An antibody Fv against an Lsm C-terminal domain-containing protein

The surface that this antibody covered was a patch of strands and loops, with hydrophobic side chains lying among charged ones and stretches of accessible backbone. It belonged to our target, an Lsm C-terminal domain-containing protein from the TACK group. Every structure and outcome here was predicted by a model, and none was tested at the bench.

The target sequence: MASKLQRVSITSGLTDLIGRQVTVITMDREIYKGTLLAISPDNLSVCLGDAIDGEGKRFYRVVLNGSTVSKIVVEKILVDLRRLAERIERVFPKMVRLNEEAGVIIVMDKIRVDEKGVVEGSGPAAERVGAIYREFVHEQQAQPST

The starting antibody: VH: QVQLQESGPGLVAPSQSLSITCTVSGFSLTSYAVNWVRQPPGKGLEWLGMIFYDGDTEYNSALKSRLSISKDNSKSQVFLKMNSLHTDDTARYYCARLRNTRFLYWGQGTTLTVSS VL: DIVLTQSPASLSASVGETVTITCRASGNIYDFLAWYQQKQGKSPQLLVYYADKLADGVPSRFSGSGSGTQYSLKINSLQPDDFGSYYCQHGFSRPLTFGGGTKLEIK

Computed backbone of the complex, before any changes:
């Protein structure tokens, strides 16, 4: 039921944000919203894809030096688990179960996926499922429903 | 410098469609987004939607099914269209441009009355 | 969607008084809050941005404050020109939303 992870390092917490829609606030109070493509754990430099600034200008990429970053805020994202399960099943036919009540997808009876990604499982199959999750979330955020 | 000016039909019957034009000067529509905001008589401000420099749009979810925003970059014009008008759509309609998350530049507004 | 709750909805005051208007957000907006003044028949005019920065040309008797989810606009020594409506607006996330407004009337 609950994930084994109760705490994360700053490094793993930062890499878990890759692929998510984030808001970056700079020290001089500029705002950028975009997909986090990369982040340096050493100095918090960030690369945003398909970003929008506070004037409504859109950028293919924005790279912000970590010394200028004040905050990185992540919006809560409602992941459509039914559609995600369908995507995973294309790669793992007949191996995917969706428990909508628990909010979890089980792959090969051992890989667990929820709205946060792969939360249980290891090895090549789990890595492939993780890649599918990240691509799915990136596609969903790039075409926001509202 | 930066100016926005709205023009529209003034009076429209219920169930018909609205078309309002925002004419801009002092900036290029290929560089900046334009937003629409309305205000019913005696009431507050409601954001309707926006059009980005590349023509992509975002809408207030409550009105999304009835709204369409488009533009003509060469004429410096942005168009607001709204279908299936109700008397509740009676309002003053503004176009506006953001400066870092706030509406620094506003048009004078144009009043739409929806009445039989 | 972040909802802004503005209070009071209306306020009567005399010239020379000090008044405070509040804006409460349903979620953290990280100081991306603006205040507007709107006089009868006119478009809104920006007063304050970033919660506490005065827009160009705005008299220093206006001041903004707050953080997180709670913000205020204070008007010291009201002048006749200050009567009208006031709105808060957040710009942290879309949709950009406005408070319900405060009508400031001469007592």
């Amino acid at each position: 039921m609950a994930s084994k992870l109760q705490r994360v390092s700053i490094t793993s917490g930062l890499t878990d944000l890759i692929g998510r829609q984030v808001t970056v606030i700079t020290m001089d109070r500029e705002i950028y919203k975009g997909t986090l493509l990369a982040i340096s754990p050493d100095n918090l430099s960030v690369c945003l894809g398909d970003a929008i600034d506070g004037e409504g200008k859109r950028f293919y990429r924005v790279v912000l030096n970590g010394s200028t970053v004040s905050k990185i805020v992540v919006e809560k994202i409602l992941v459509d688990l039914r559609r995600l399960a369908e995507r995973i099943e294309r790669v793992f036919p007949k191996m995917v179960r969706l428990n909508e009540e628990a909010g979890v997808i089980i792959v090969m009876d051992k890989i667990r996926v929820d709205e946060k990604g792969v939360v249980e499982g290891s090895g090549p199959a789990a890595e492939r499922v993780g890649a599918i999750y990240r691509e799915f979330v990136h596609e969903q955020q790039a075409q926001p429903s509202t | 410098q930066v100016q926005l000016q709205e023009s529209g039909p003034g009076l429209v019957a219920p169930s018909q469609s609205l078309s309002i034009t925002c004419t801009v000067s002092g900036f290029s529509l290929t560089s900046y987004a334009v937003n629409w905001v309305r205000q019913p008589p005696g009431k507050g401000l409601e954001w309707l939607g926006m059009i980005f420099y590349d023509g992509d749009t975002e809408y207030n979810s409550a009105l999304k099914s009835r709204l369409s925003i488009s533009k003509d970059n060469s004429k410096s014009q942005v168009f607001l269209k709204m279908n299936s008008l109700h008397t509740d759509d009676t309002a003053r309609y503004y176009c506006a441009r953001l400066r870092n998350t706030r509406f620094l530049y506003w048009g004078q507004g144009t009043t739409l009355t929806v009445s039989s | 969607d972040i909802v802004l709750t503005q209070s009071p909805a209306s306020l009567s005051a005399s010239v020379g008084e000090t008044v405070t208007i509040t804006c409460r957000a349903s979620g953290n907006i990280y100081d991306f809050l603006a205040w507007y003044q709107q006089k009868q028949g006119k478009s809104p005019q920006l007063l304050v941005y970033y919660a506490d920065k005065l827009a160009d040309g705005v008299p220093s008797r206006f001041s903004g404050s707050g953080s997180g989810t709670q913000y205020s606009l204070k008007i010291n020594s009201l002048q006749p020109d200050d009567f009208g409506s006031y709105y808060c607006q957040h710009g942290f996330s879309r949709p950009l939303t406005f408070g319900g407004g405060t009508k400031l009337e001469i007592k």

I'll mark antibody residues HC for heavy chain and LC for light chain, numbered sequentially along each; unmarked residues are the target's. At the outset, the heavy chain gathered around target G54 through R58, while light-chain aromatics lay against I25, I31 and their neighbours. Each candidate was made from the best design so far, the reference, and compared with it.

1. With HC L98→I and LC F32→I in place, the binder was predicted to fall far below the reference. HC L98 had rested against target E55, and LC F32 against I25 and I31. The candidate could not be placed reliably on the target, so its contacts were unknown and neither mutation could be singled out. Both were dropped.

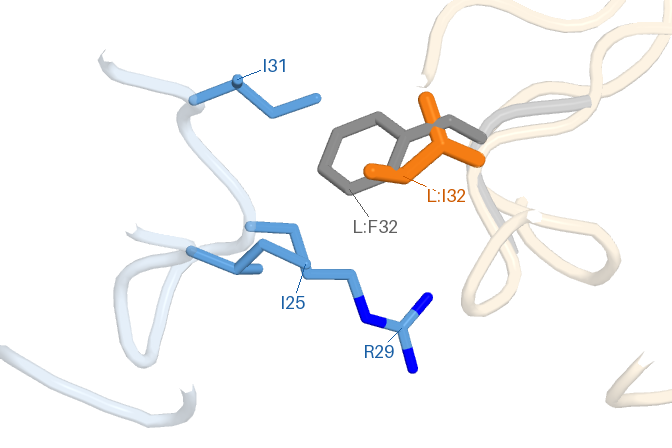
LC F32→I beside target I25, R29 and I31, with the old side chain gray, the new one orange and target residues blue. Here and below, any dashes link polar atoms that lie close in one sampled model; some don't hold up in repeat predictions, and the text doesn't count them.

2. Per the model, LC S93→D probably enhanced recognition of the target. The serine, in CDR-L3, had only grazed target E75, whereas the aspartate formed a salt bridge with K33. That pairing apparently outweighed both the nearby negative charge of E75 and a lost contact between LC F92 and V73. This became the reference.

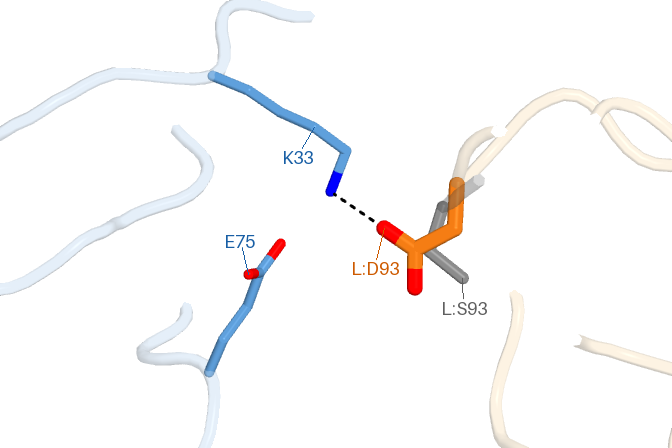
LC S93→D with target K33 and E75.

3. For the candidate carrying HC D54→N and LC R94→Y, predicted affinity was lower. Neutral asparagine gave up the salt bridge to target R58, and HC F52 also lost its packing there. The tyrosine, like the arginine before it, only brushed I52. A looser hold on R58 seemed the likelier cause, though the mutations were not separated. Neither was kept.

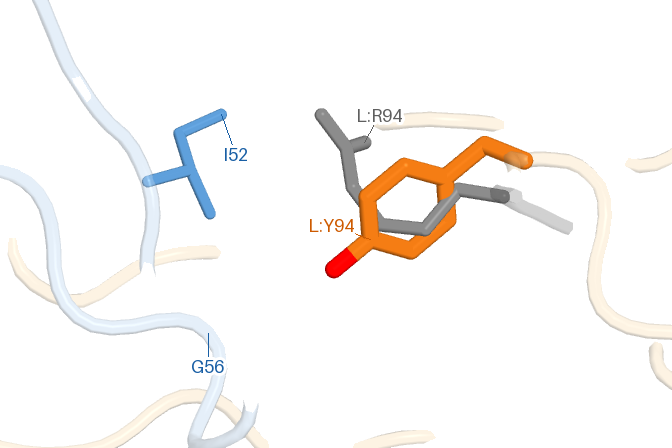
LC R94→Y with target I52 and G56.

4. The HC F52→R variant showed essentially unchanged binding in the model. This CDR-H2 ring had lain against target G56 and R58. Arginine instead hydrogen-bonded to the G56 backbone but brought positive charge near R58, and HC R97 lost a salt bridge with E55. Gains and losses may have cancelled, and the reference stood.

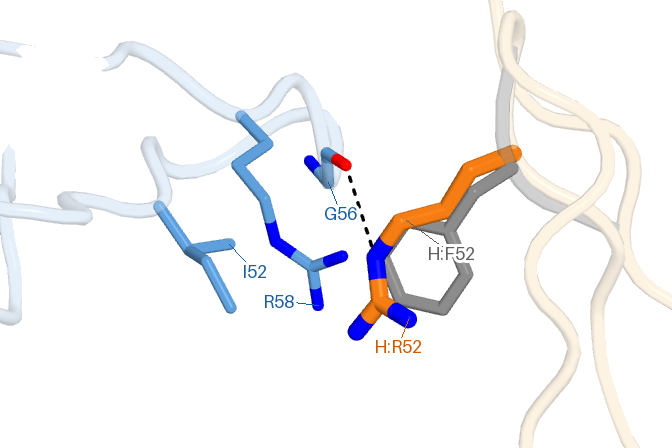
HC F52→R with target I52, G56 and R58.

5. With HC R97→Y and HC L98→I in CDR-H3, the binder was predicted to underperform the reference. Isoleucine still packed against target E55, but tyrosine gave up the arginine's salt bridge to it and found no lasting partner. HC D54 also lost its bridge to R58. Lost charge pairing plausibly accounted for the decline, and both mutations were discarded.

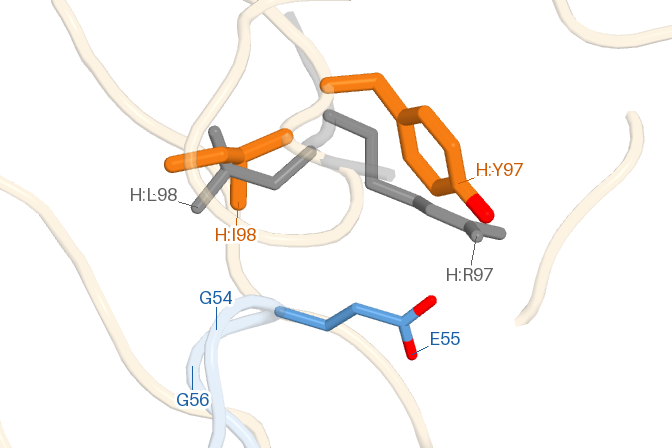
HC R97→Y and HC L98→I with target G54, E55 and G56.

6. Per the model, HC S31→D and LC I29→V probably left recognition intact. An aspartate near target K57 might have formed a salt bridge, but it only skimmed the lysine, as serine had. Neither side chain at LC 29 engaged the target steadily. Although LC F92 regained contact with V73, the reference stayed.

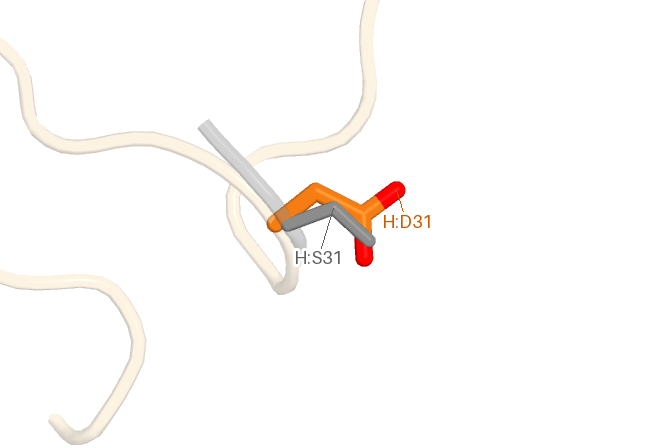
HC S31→D, with no target residue near enough to be drawn.

7. For HC D56→Y, computed affinity was similar to that of the reference. Tyrosine kept the packing against target R58 but surrendered the salt bridge, and HC L98 lost contact with E55. Aromatic rings can sit favorably against arginine, which may have made up for the missing charge. The mutation was not adopted here.

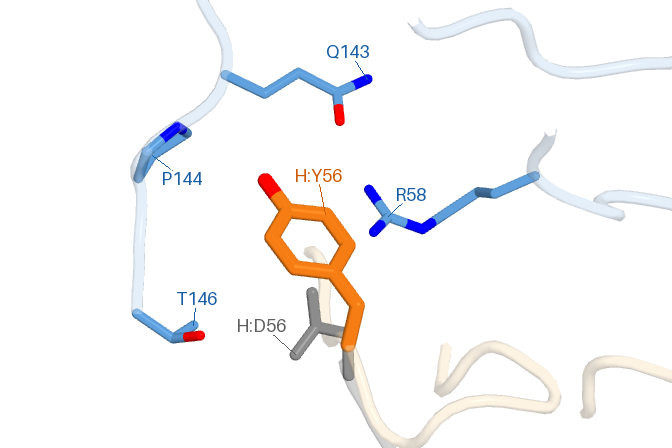
HC D56→Y with target R58, Q143, P144 and T146.

8. The HC T101→L variant showed greatly reduced binding in the model. This CDR-H3 threonine had made a backbone-to-backbone hydrogen bond with target G54; with leucine, no dependable arrangement of the complex emerged. Leucine has the same backbone atoms, so its bulk or an effect on loop shape may have been responsible. Threonine stayed.

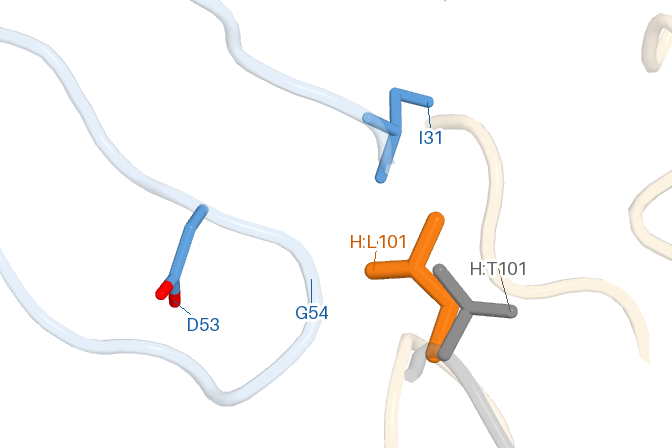
HC T101→L, laid onto the earlier design's pose, with target I31, D53 and G54.

9. With LC F32→K in place, the binder was predicted to trail the reference. The CDR-L1 phenylalanine had spanned target I25, R29 and I31. Lysine hydrogen-bonded to the R29 backbone but packed only against I31. The polar bond apparently could not repay the lost hydrophobic coverage, and the ring was retained.

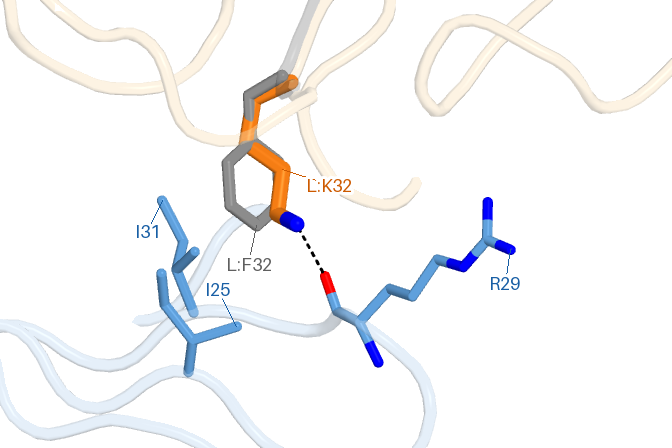
LC F32→K with target I25, R29 and I31.

10. Per the model, HC N100→K with LC F32→N probably impaired recognition severely. In the reference, HC N100 had hydrogen-bonded to target E30, while LC F32 covered I25, R29 and I31. Lysine might seem a natural partner for E30, but the candidate's placement was too uncertain to read contacts or divide the blame. Both were rejected.

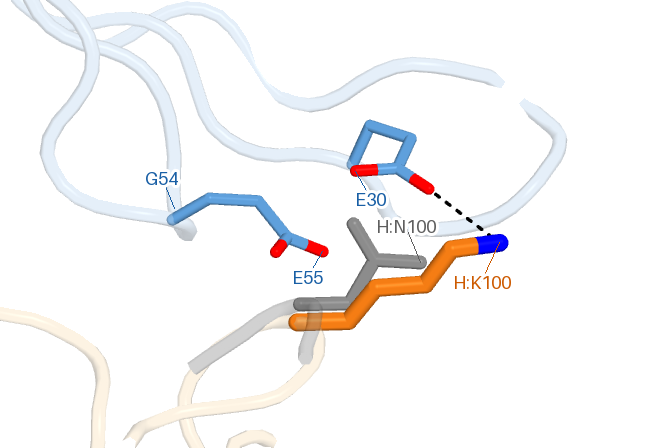
HC N100→K with target E30, G54 and E55.

11. For LC F32→M, predicted affinity was lower. Methionine kept target I25 but let go of R29 and I31, although HC T101 picked up contact with I31. Being hydrophobic was seemingly not enough: the patch appeared to prefer a broad, flat ring to a flexible chain. The reference stood.

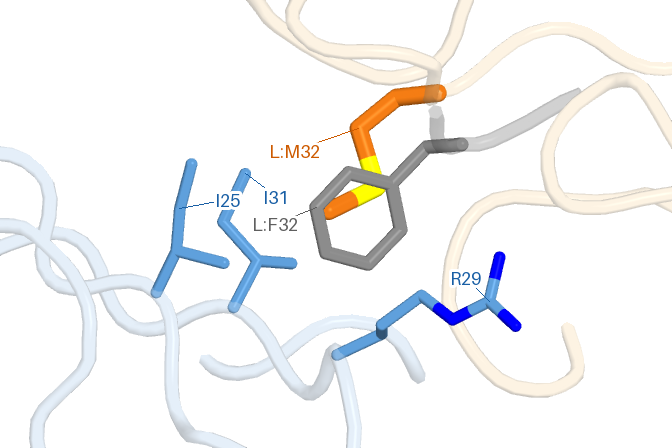
LC F32→M with target I25, R29 and I31.

12. The variant with HC Y53→Q and HC L98→Q showed improved binding in the model. HC Q53 preserved the tyrosine's packing on target R58 and its hydrogen bond to that backbone, while adding contact with K57. HC Q98 still leaned on E55 and gained a hydrogen bond to the G54 backbone. Glutamine can pack with its stem and bond with its tip, which may have suited this polar stretch. The pair shared the credit and entered the reference together.

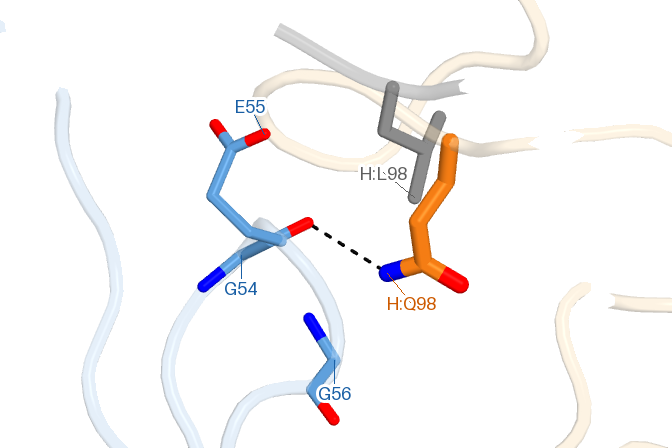
HC L98→Q with target G54, E55 and G56.

13. With HC D56→Y and LC D31→E in place, the binder was predicted to outperform the reference. Tyrosine again packed against target R58 without the salt bridge, and HC D54 gained packing there. LC 31 made no consistent contact before or after. Since HC D56→Y alone had been neutral in an earlier background, the contacts did not clearly explain the gain. Both were carried forward.

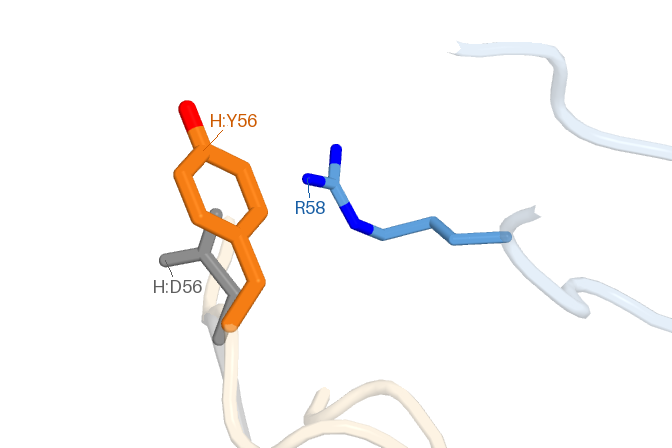
HC D56→Y with target R58.

14. Per the model, LC Y50→K probably impaired recognition. This CDR-L2 lysine kept the tyrosine's packing and backbone hydrogen bond at target R29, and even added a salt bridge with E30. However, HC N100 lost its own bond to the R29 backbone. That loss, or the missing ring, may have cost more than the bridge returned. Tyrosine stayed.

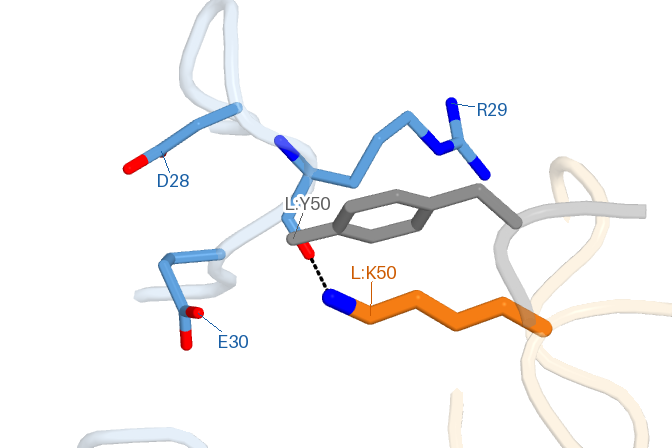
LC Y50→K with target D28, R29 and E30.

15. For HC F52→L with LC F32→L, predicted affinity was far lower. HC L52 held target I52 and G56 but no longer reached R58, and LC L32 scarcely met I25, R29 and I31. HC Q98, LC F92 and LC D93 also lost packing, while LC D52 gained a salt bridge with R29. Together, the smaller side chains seemed to loosen the interface, and neither was kept.

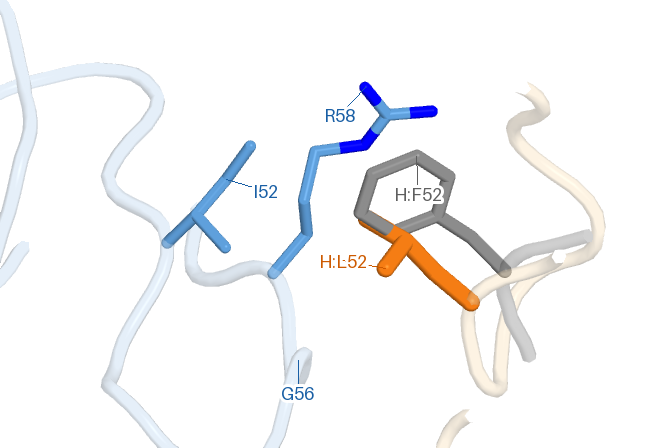
HC F52→L with target I52, G56 and R58, the old binder laid onto the new pose.

16. The variant with HC Q53→Y and HC Q98→L showed reduced binding in the model. Restoring these original residues removed the packing on target K57 and the hydrogen bond to the G54 backbone. HC D54 also lost packing on R58, while HC K64 met T146. This reversal supported the glutamines as a pair, and they remained.

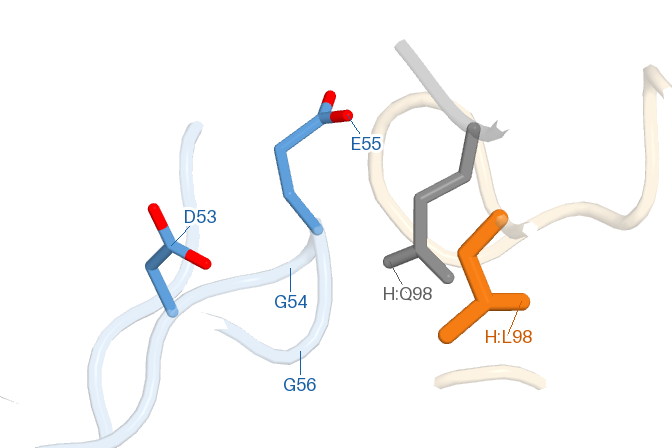
HC Q98→L with target D53, G54, E55 and G56.

17. With HC Q98→G and HC N100→E in place, the binder was predicted to do far worse than the reference. Glycine lost the bond to target G54 and hardly reached E55. Glutamate kept the backbone bond to G54 but lost the asparagine's bonds to R29 and E55, and HC T101 lost its bond to G54. New salt bridges, HC R99 to E30 and LC D52 to R29, apparently could not replace that network. Both mutations were dropped.

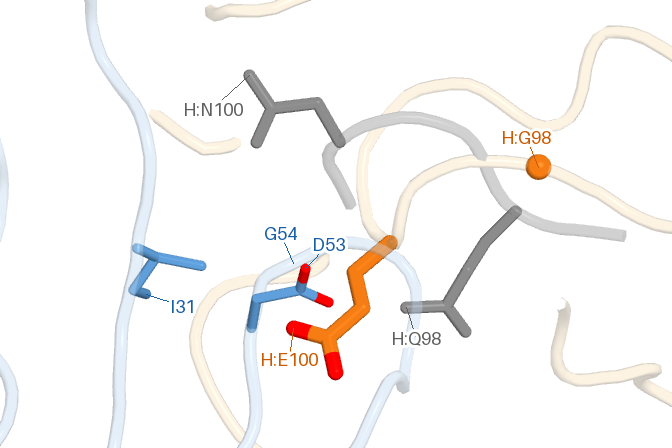
HC Q98→G and HC N100→E with target I31, D53 and G54, the old binder laid onto the new pose.

So the best design was candidate 13, carrying HC Y53→Q, HC D56→Y, HC L98→Q, LC D31→E and LC S93→D. It was predicted to bind far better than the starting antibody, with moderate confidence in the modelled interface.

Its sequence: VH: QVQLQESGPGLVAPSQSLSITCTVSGFSLTSYAVNWVRQPPGKGLEWLGMIFQDGYTEYNSALKSRLSISKDNSKSQVFLKMNSLHTDDTARYYCARQRNTRFLYWGQGTTLTVSS VL: DIVLTQSPASLSASVGETVTITCRASGNIYEFLAWYQQKQGKSPQLLVYYADKLADGVPSRFSGSGSGTQYSLKINSLQPDDFGSYYCQHGFDRPLTFGGGTKLEIK

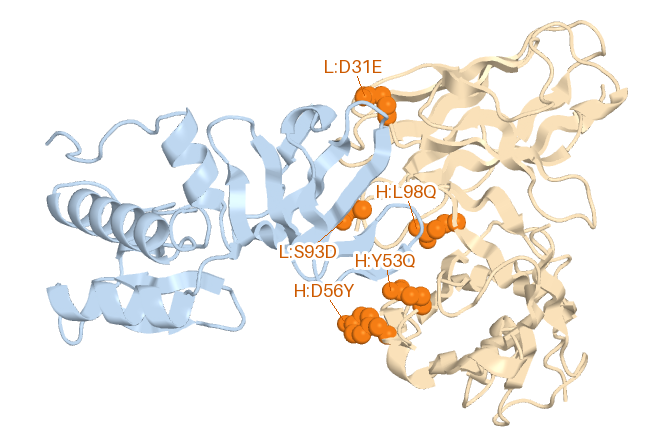
The whole final complex, with the target pale blue, the binder pale orange and side chains that differ from the start as orange spheres.

What, then, did this target want from a binder? On the light chain, the predictions favored aromatics: phenylalanine at LC 32 over target I25, R29 and I31, and tyrosine at LC 50 against R29. LC Y30 and LC F92 covered the adjoining strand surface, though they were never varied. Aspartate at LC 93, facing K33, gave the only gain traced to a single mutation.

On the heavy chain, the predictions favored a polar CDR-H3 around target G54 and E55, with HC R97 and HC R99 supplying positive charge, and HC Q98, HC N100 and HC T101 bonding to backbone. Around K57 and R58, they favored glutamine at HC 53, judged only alongside HC Q98, and probably aspartate at HC 54. There was some latitude nearby, since HC 52 tolerated arginine and HC 56 took aspartate or tyrosine.

The predictions argued against replacing the rings at LC 32 and LC 50 with non-aromatic side chains, putting leucine at HC 101, or trading packing and backbone hydrogen bonds for new salt bridges.